Interviewer: This site on an NAD-binding protein from Halobacteria mixes exposed hydrophobic side chains with an arginine-rich helix and an acidic patch. How does a minibinder cover the greasy parts while satisfying both kinds of charge?

The target is: MTRRTILRDTLARTAGPPTLLVVSDSHAGSMLASAFEPTADVRLVTDHRSAAGQLPDGVQVTVGDVTSLETLADAVDADAAVVALRRDRQAVLVTQLLRTHFDLETVVAVLNDPQRREAVADIATTVVCGSTLLATELRREIERSLPAFEPA

The starting binder, 91 residues long, is: SIFKKMASMSDEEIEAFFALNGPSLKARHPEVWEVVEAMSDEELEEEALEMASPEYKAVVKKLISVAKSSGSSKIKKYIYLFIFLFLAKHN

Designer: Binder helix 2 lies against target V76, D74 and D77, while helices 3 and 4 meet the target helix bearing R4, L7, R8 and L11. Every structure and outcome here is computed, not measured.

Interviewer: Call the best design at each step the parent sequence. Does the binder swap N21S raise, lower or preserve binding?

Designer: It raises predicted binding and enters the parent sequence. Both side chains touch target V76, so that contact doesn't explain the gain. Elsewhere, binder R28 trades a salt bridge with target D77 for a hydrogen bond to Q60, and binder E31 pairs with target R13.

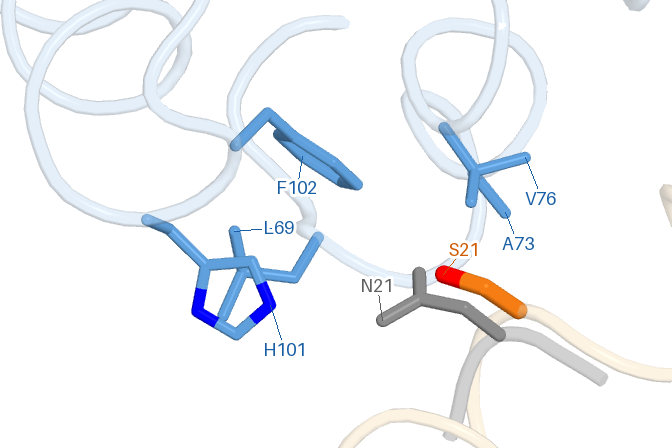
N21S, with the old side chain gray, the new one orange, and target L69, A73, V76, H101 and F102 blue. In every panel, a dashed line is a polar contact in that particular model; the discussion ignores those that don't recur across predictions.

Interviewer: With E47D, is binding increased, decreased or unchanged?

Designer: Decreased, in the prediction, so E47 stays. Glutamate forms salt bridges with target R4 and R8. Aspartate keeps only R4, probably because it is a methylene shorter.

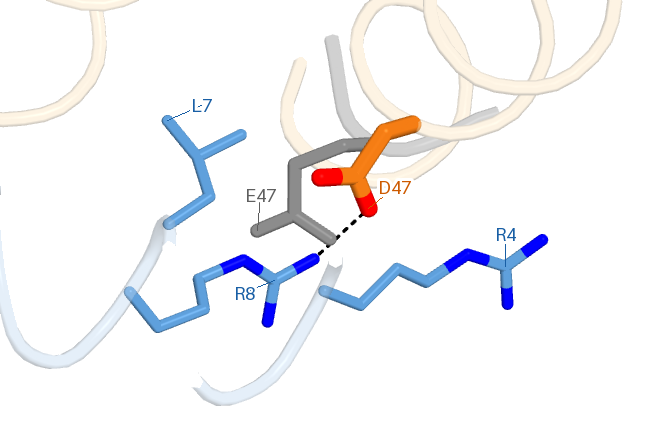
E47D beside target R4, L7 and R8.

Interviewer: How does binding shift, if at all, with A38W?

Designer: It isn't expected to shift appreciably, and A38 stays. Alanine grazes target R3, while tryptophan rests against R3 and I6. Extra contact alone apparently buys little here.

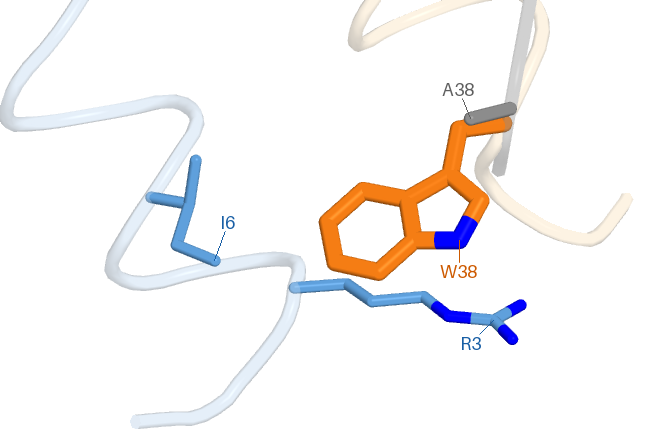
A38W beside target R3 and I6.

Interviewer: Does E43Y raise, lower or preserve binding?

Designer: It lowers modelled binding and is dropped. Glutamate only brushes target R3 and R4, whereas tyrosine lies against them and hydrogen-bonds to their backbone. A negative charge near these arginines may be worth more than closer contact.

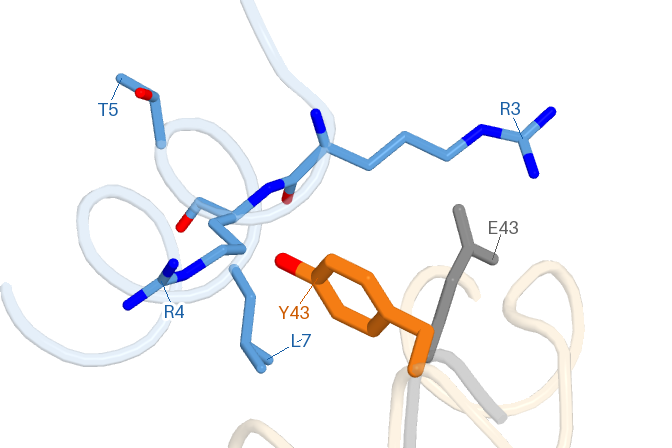
E43Y beside target R3, R4, T5 and L7.

Interviewer: How would you classify the effect of E31P?

Designer: Predicted binding is essentially unchanged, and E31 stays. The salt bridge to target R13 gives way to a glancing contact with T10, suggesting that this bridge contributes little.

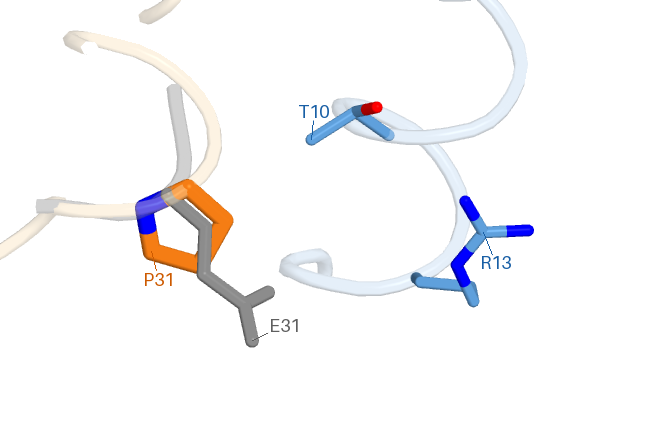
E31P beside target T10 and R13.

Interviewer: Does binding shift with I2L, A16S and S21H together?

Designer: It shifts upward in the prediction, and all three join the parent sequence. Where serine touched only target V76, H21 also reaches L69, A73 and F102 and hydrogen-bonds to H101. Binder L2 keeps target F102 and exchanges D103 for V76, while position 16 makes no steady contact either way. Histidine looks well suited, but this step cannot apportion the credit.

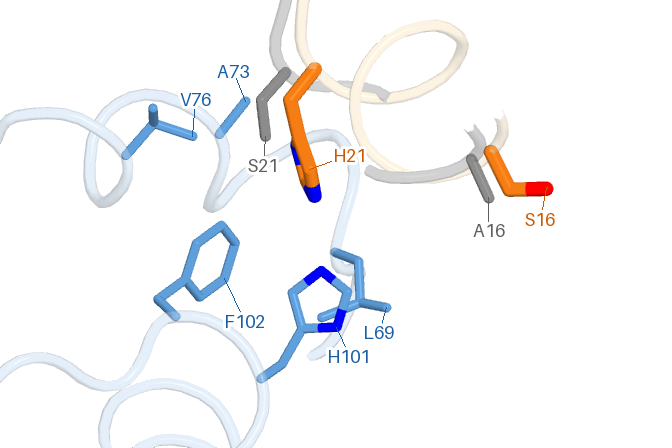
S21H and A16S, with target L69, A73, V76, H101 and F102.

Interviewer: Does M39F raise, lower or preserve binding?

Designer: It lowers predicted binding sharply, so M39 stays. Both versions of this loop residue touch target R3 and L7, leaving the drop largely unexplained. A rigid ring may fit less well than flexible methionine, and binder E50 does lose its salt bridge to target R8.

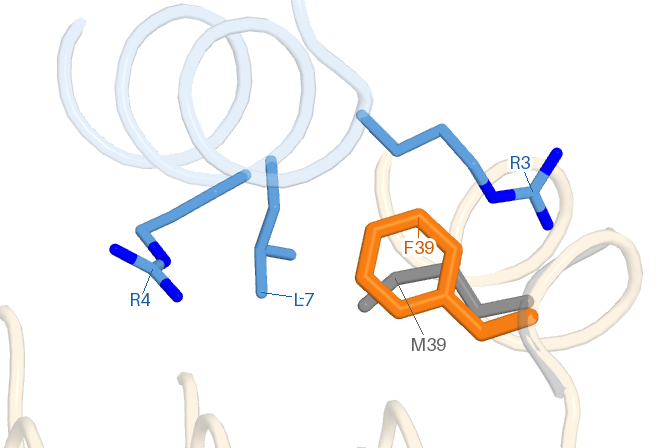
M39F beside target R3, R4 and L7.

Interviewer: Take L20W, H29M and E43Q together: increased, decreased or unchanged?

Designer: Greatly decreased, as modelled, and none is kept. Position 20 retains target E70 but loses L69, position 29 loses its hydrogen bond to target D77, and position 43 loses the salt bridge it now makes with target R3. Any of these could matter.

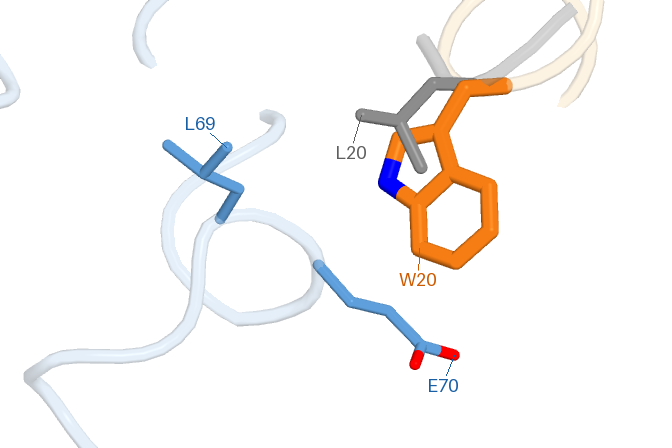
L20W beside target L69 and E70.

Interviewer: Can you tell me how binding shifts with E43K, E47Q and M51Q?

Designer: It is predicted to shift far downward, so the parent sequence stands. The salt bridges from binder positions 43 and 47 to target R3, R4 and R8 vanish, and Q51 only skims target L11, which methionine covered. Making the binder more positive opposite arginines probably hurts, though the swaps aren't separated.

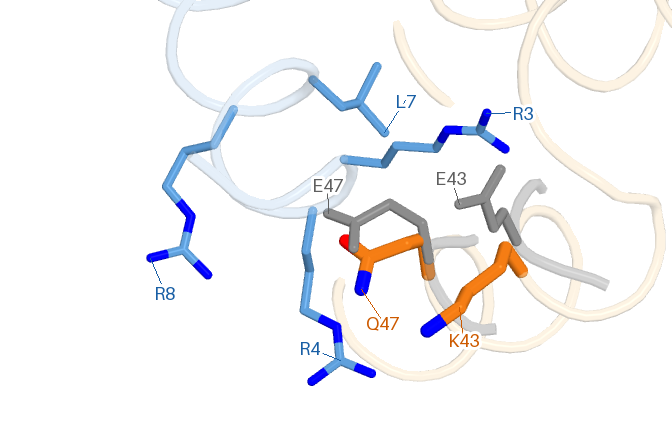
E47Q and E43K, with target R3, R4, L7 and R8.

Interviewer: Would M39E raise, lower or preserve binding?

Designer: It lowers computed binding and is discarded. Glutamate still touches target R3 but gives up L7. Together with the phenylalanine result, this suggests a need for a flexible hydrophobic chain, even beside arginines.

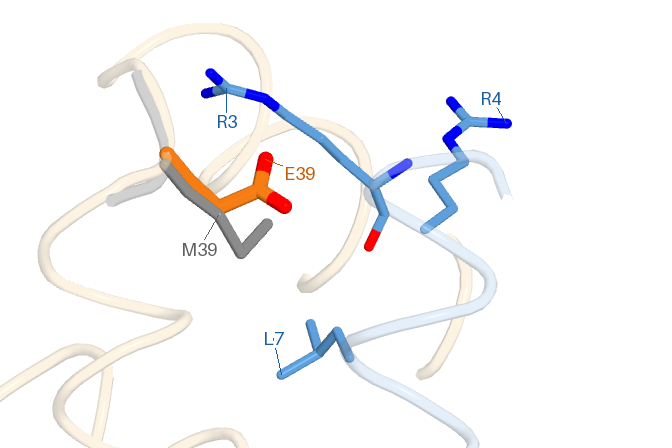
M39E beside target R3, R4 and L7.

Interviewer: How do you classify R28E?

Designer: Predicted binding is greatly decreased, and R28 stays. Despite sitting near target R43, arginine forms salt bridges with D74 and D77. Glutamate holds no steady contact, presumably because those aspartates repel it.

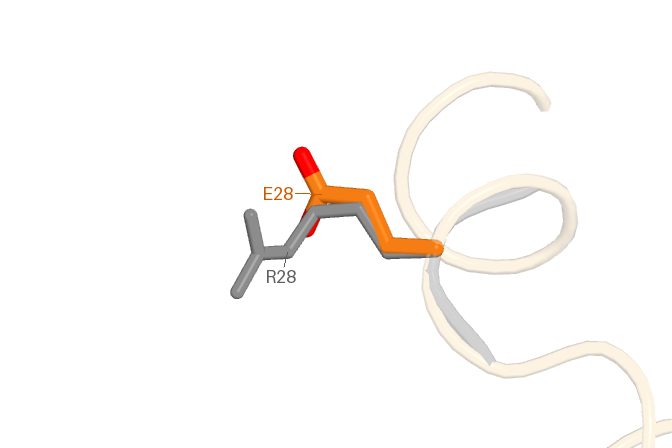
R28E, with the old binder laid onto the new pose and no target residue close enough to draw.

Interviewer: What shift, if any, comes with S24Q?

Designer: An upward one in predicted binding, so Q24 enters the parent sequence. Glutamine keeps serine's hydrogen bond to target D74 and also lies against A73 and D74. Its length seems to add coverage without sacrificing the polar partner. Nearby, binder L25 gains target V76, and binder R28 again exchanges target D77 for Q60.

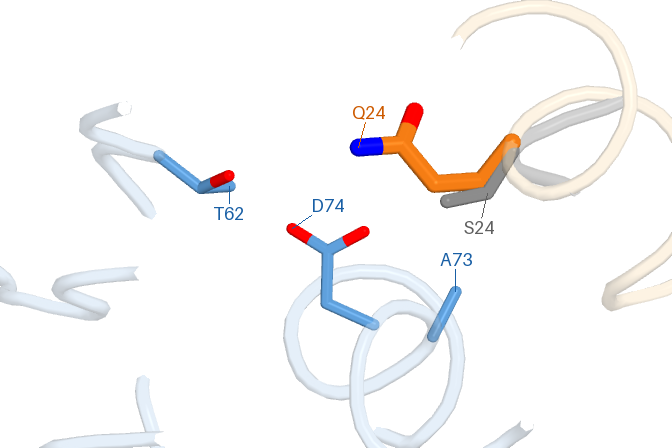
S24Q beside target T62, A73 and D74.

Interviewer: Does H21L raise, lower or preserve binding?

Designer: It lowers expected binding steeply, and H21 stays. Leucine retains target A73, V76 and F102 but loses L69 and the hydrogen bond to H101. Hydrophobic bulk alone appears insufficient.

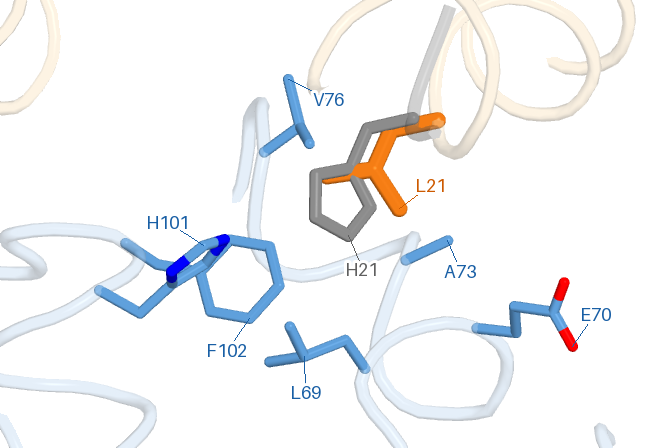
H21L among target L69, A73, V76, H101 and F102.

Interviewer: And H21A: increased, decreased or unchanged?

Designer: Greatly decreased in the prediction, so it is dropped. Alanine reaches only target V76. These single swaps support the inference that histidine matters by both filling the site and offering a hydrogen bond.

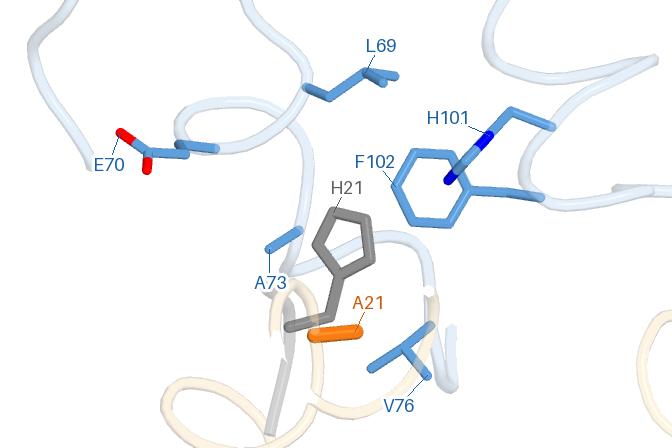
H21A among target L69, A73, V76, H101 and F102.

Interviewer: Does binding shift with E31D?

Designer: Modelled binding hardly shifts, and E31 remains. Aspartate loses the salt bridge to target R13 and just grazes T10. As with proline, the bridge looks dispensable.

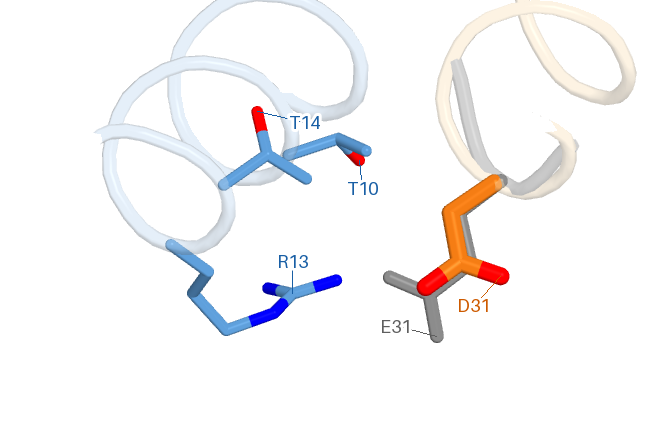
E31D beside target T10, R13 and T14.

Interviewer: Do L25F, R28M and V35A together raise, lower or preserve binding?

Designer: They lower predicted binding severely, and none carries forward. In the parent sequence, L25 touches target V76 and D77, R28 engages target D74 and Q60, and V35 covers target I6 and L7. The variant cannot be placed reliably on the target, so its contacts are unknown and no single swap can be blamed.

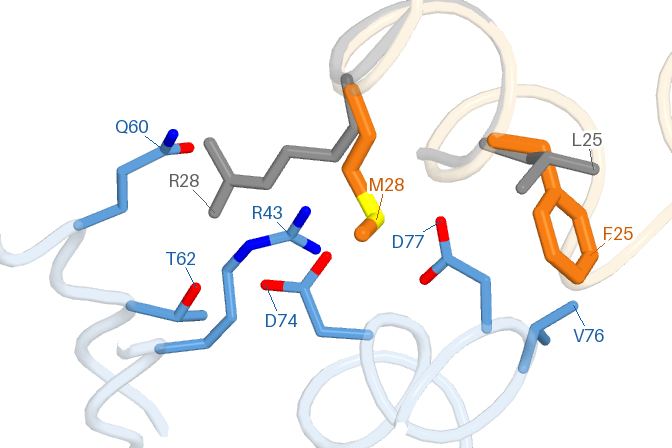
R28M and L25F, with the variant laid onto the earlier design's pose near target R43, Q60, D74, V76 and D77.

Interviewer: Is binding increased, decreased or unchanged with E50Q?

Designer: About unchanged, by prediction, so E50 stays. Salt bridges to target R4 and R8 become hydrogen bonds, which apparently serve about as well here.

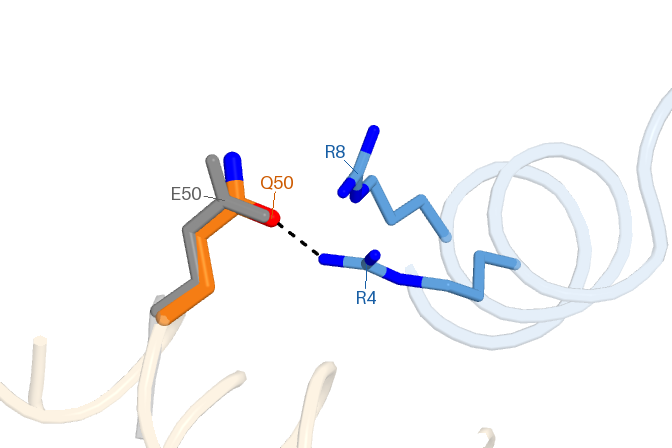
E50Q beside target R4 and R8.

Interviewer: Which design comes out best overall?

Designer: The one carrying I2L, A16S, N21H and S24Q relative to the start. Its predicted binding is far better, and its interface is modelled with confidence.

Its sequence is: SLFKKMASMSDEEIESFFALHGPQLKARHPEVWEVVEAMSDEELEEEALEMASPEYKAVVKKLISVAKSSGSSKIKKYIYLFIFLFLAKHN

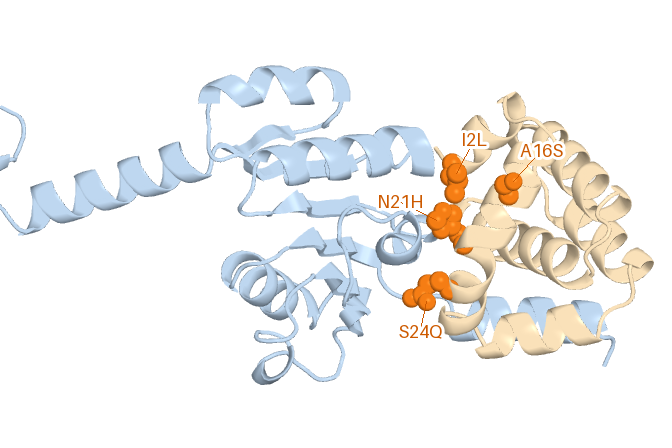
The final complex, with the target pale blue, the binder pale orange and side chains that differ from the start as orange spheres.

Interviewer: So what does this target want from a binder?

Designer: On binder helix 2, the predictions favor side chains that combine coverage with polar pairing: histidine at 21 against target V76, F102 and H101, glutamine at 24 against target D74, and arginine at 28 facing the acidic patch. Opposite the target's arginine-rich helix, they favor flexible methionine at binder position 39 and glutamates at 43 and 47. Binder V35, M51 and F84 cover that helix's hydrophobic face, though none is varied alone.

Binder positions 31, 38 and 50 tolerate the swaps tried. The predictions disfavor leucine or alanine at 21, charge reversal at 28, phenylalanine or glutamate at 39, tyrosine at 43 and a shorter acid at 47. Matching charge, reach and hydrogen bonding appears to count for more than adding bulk.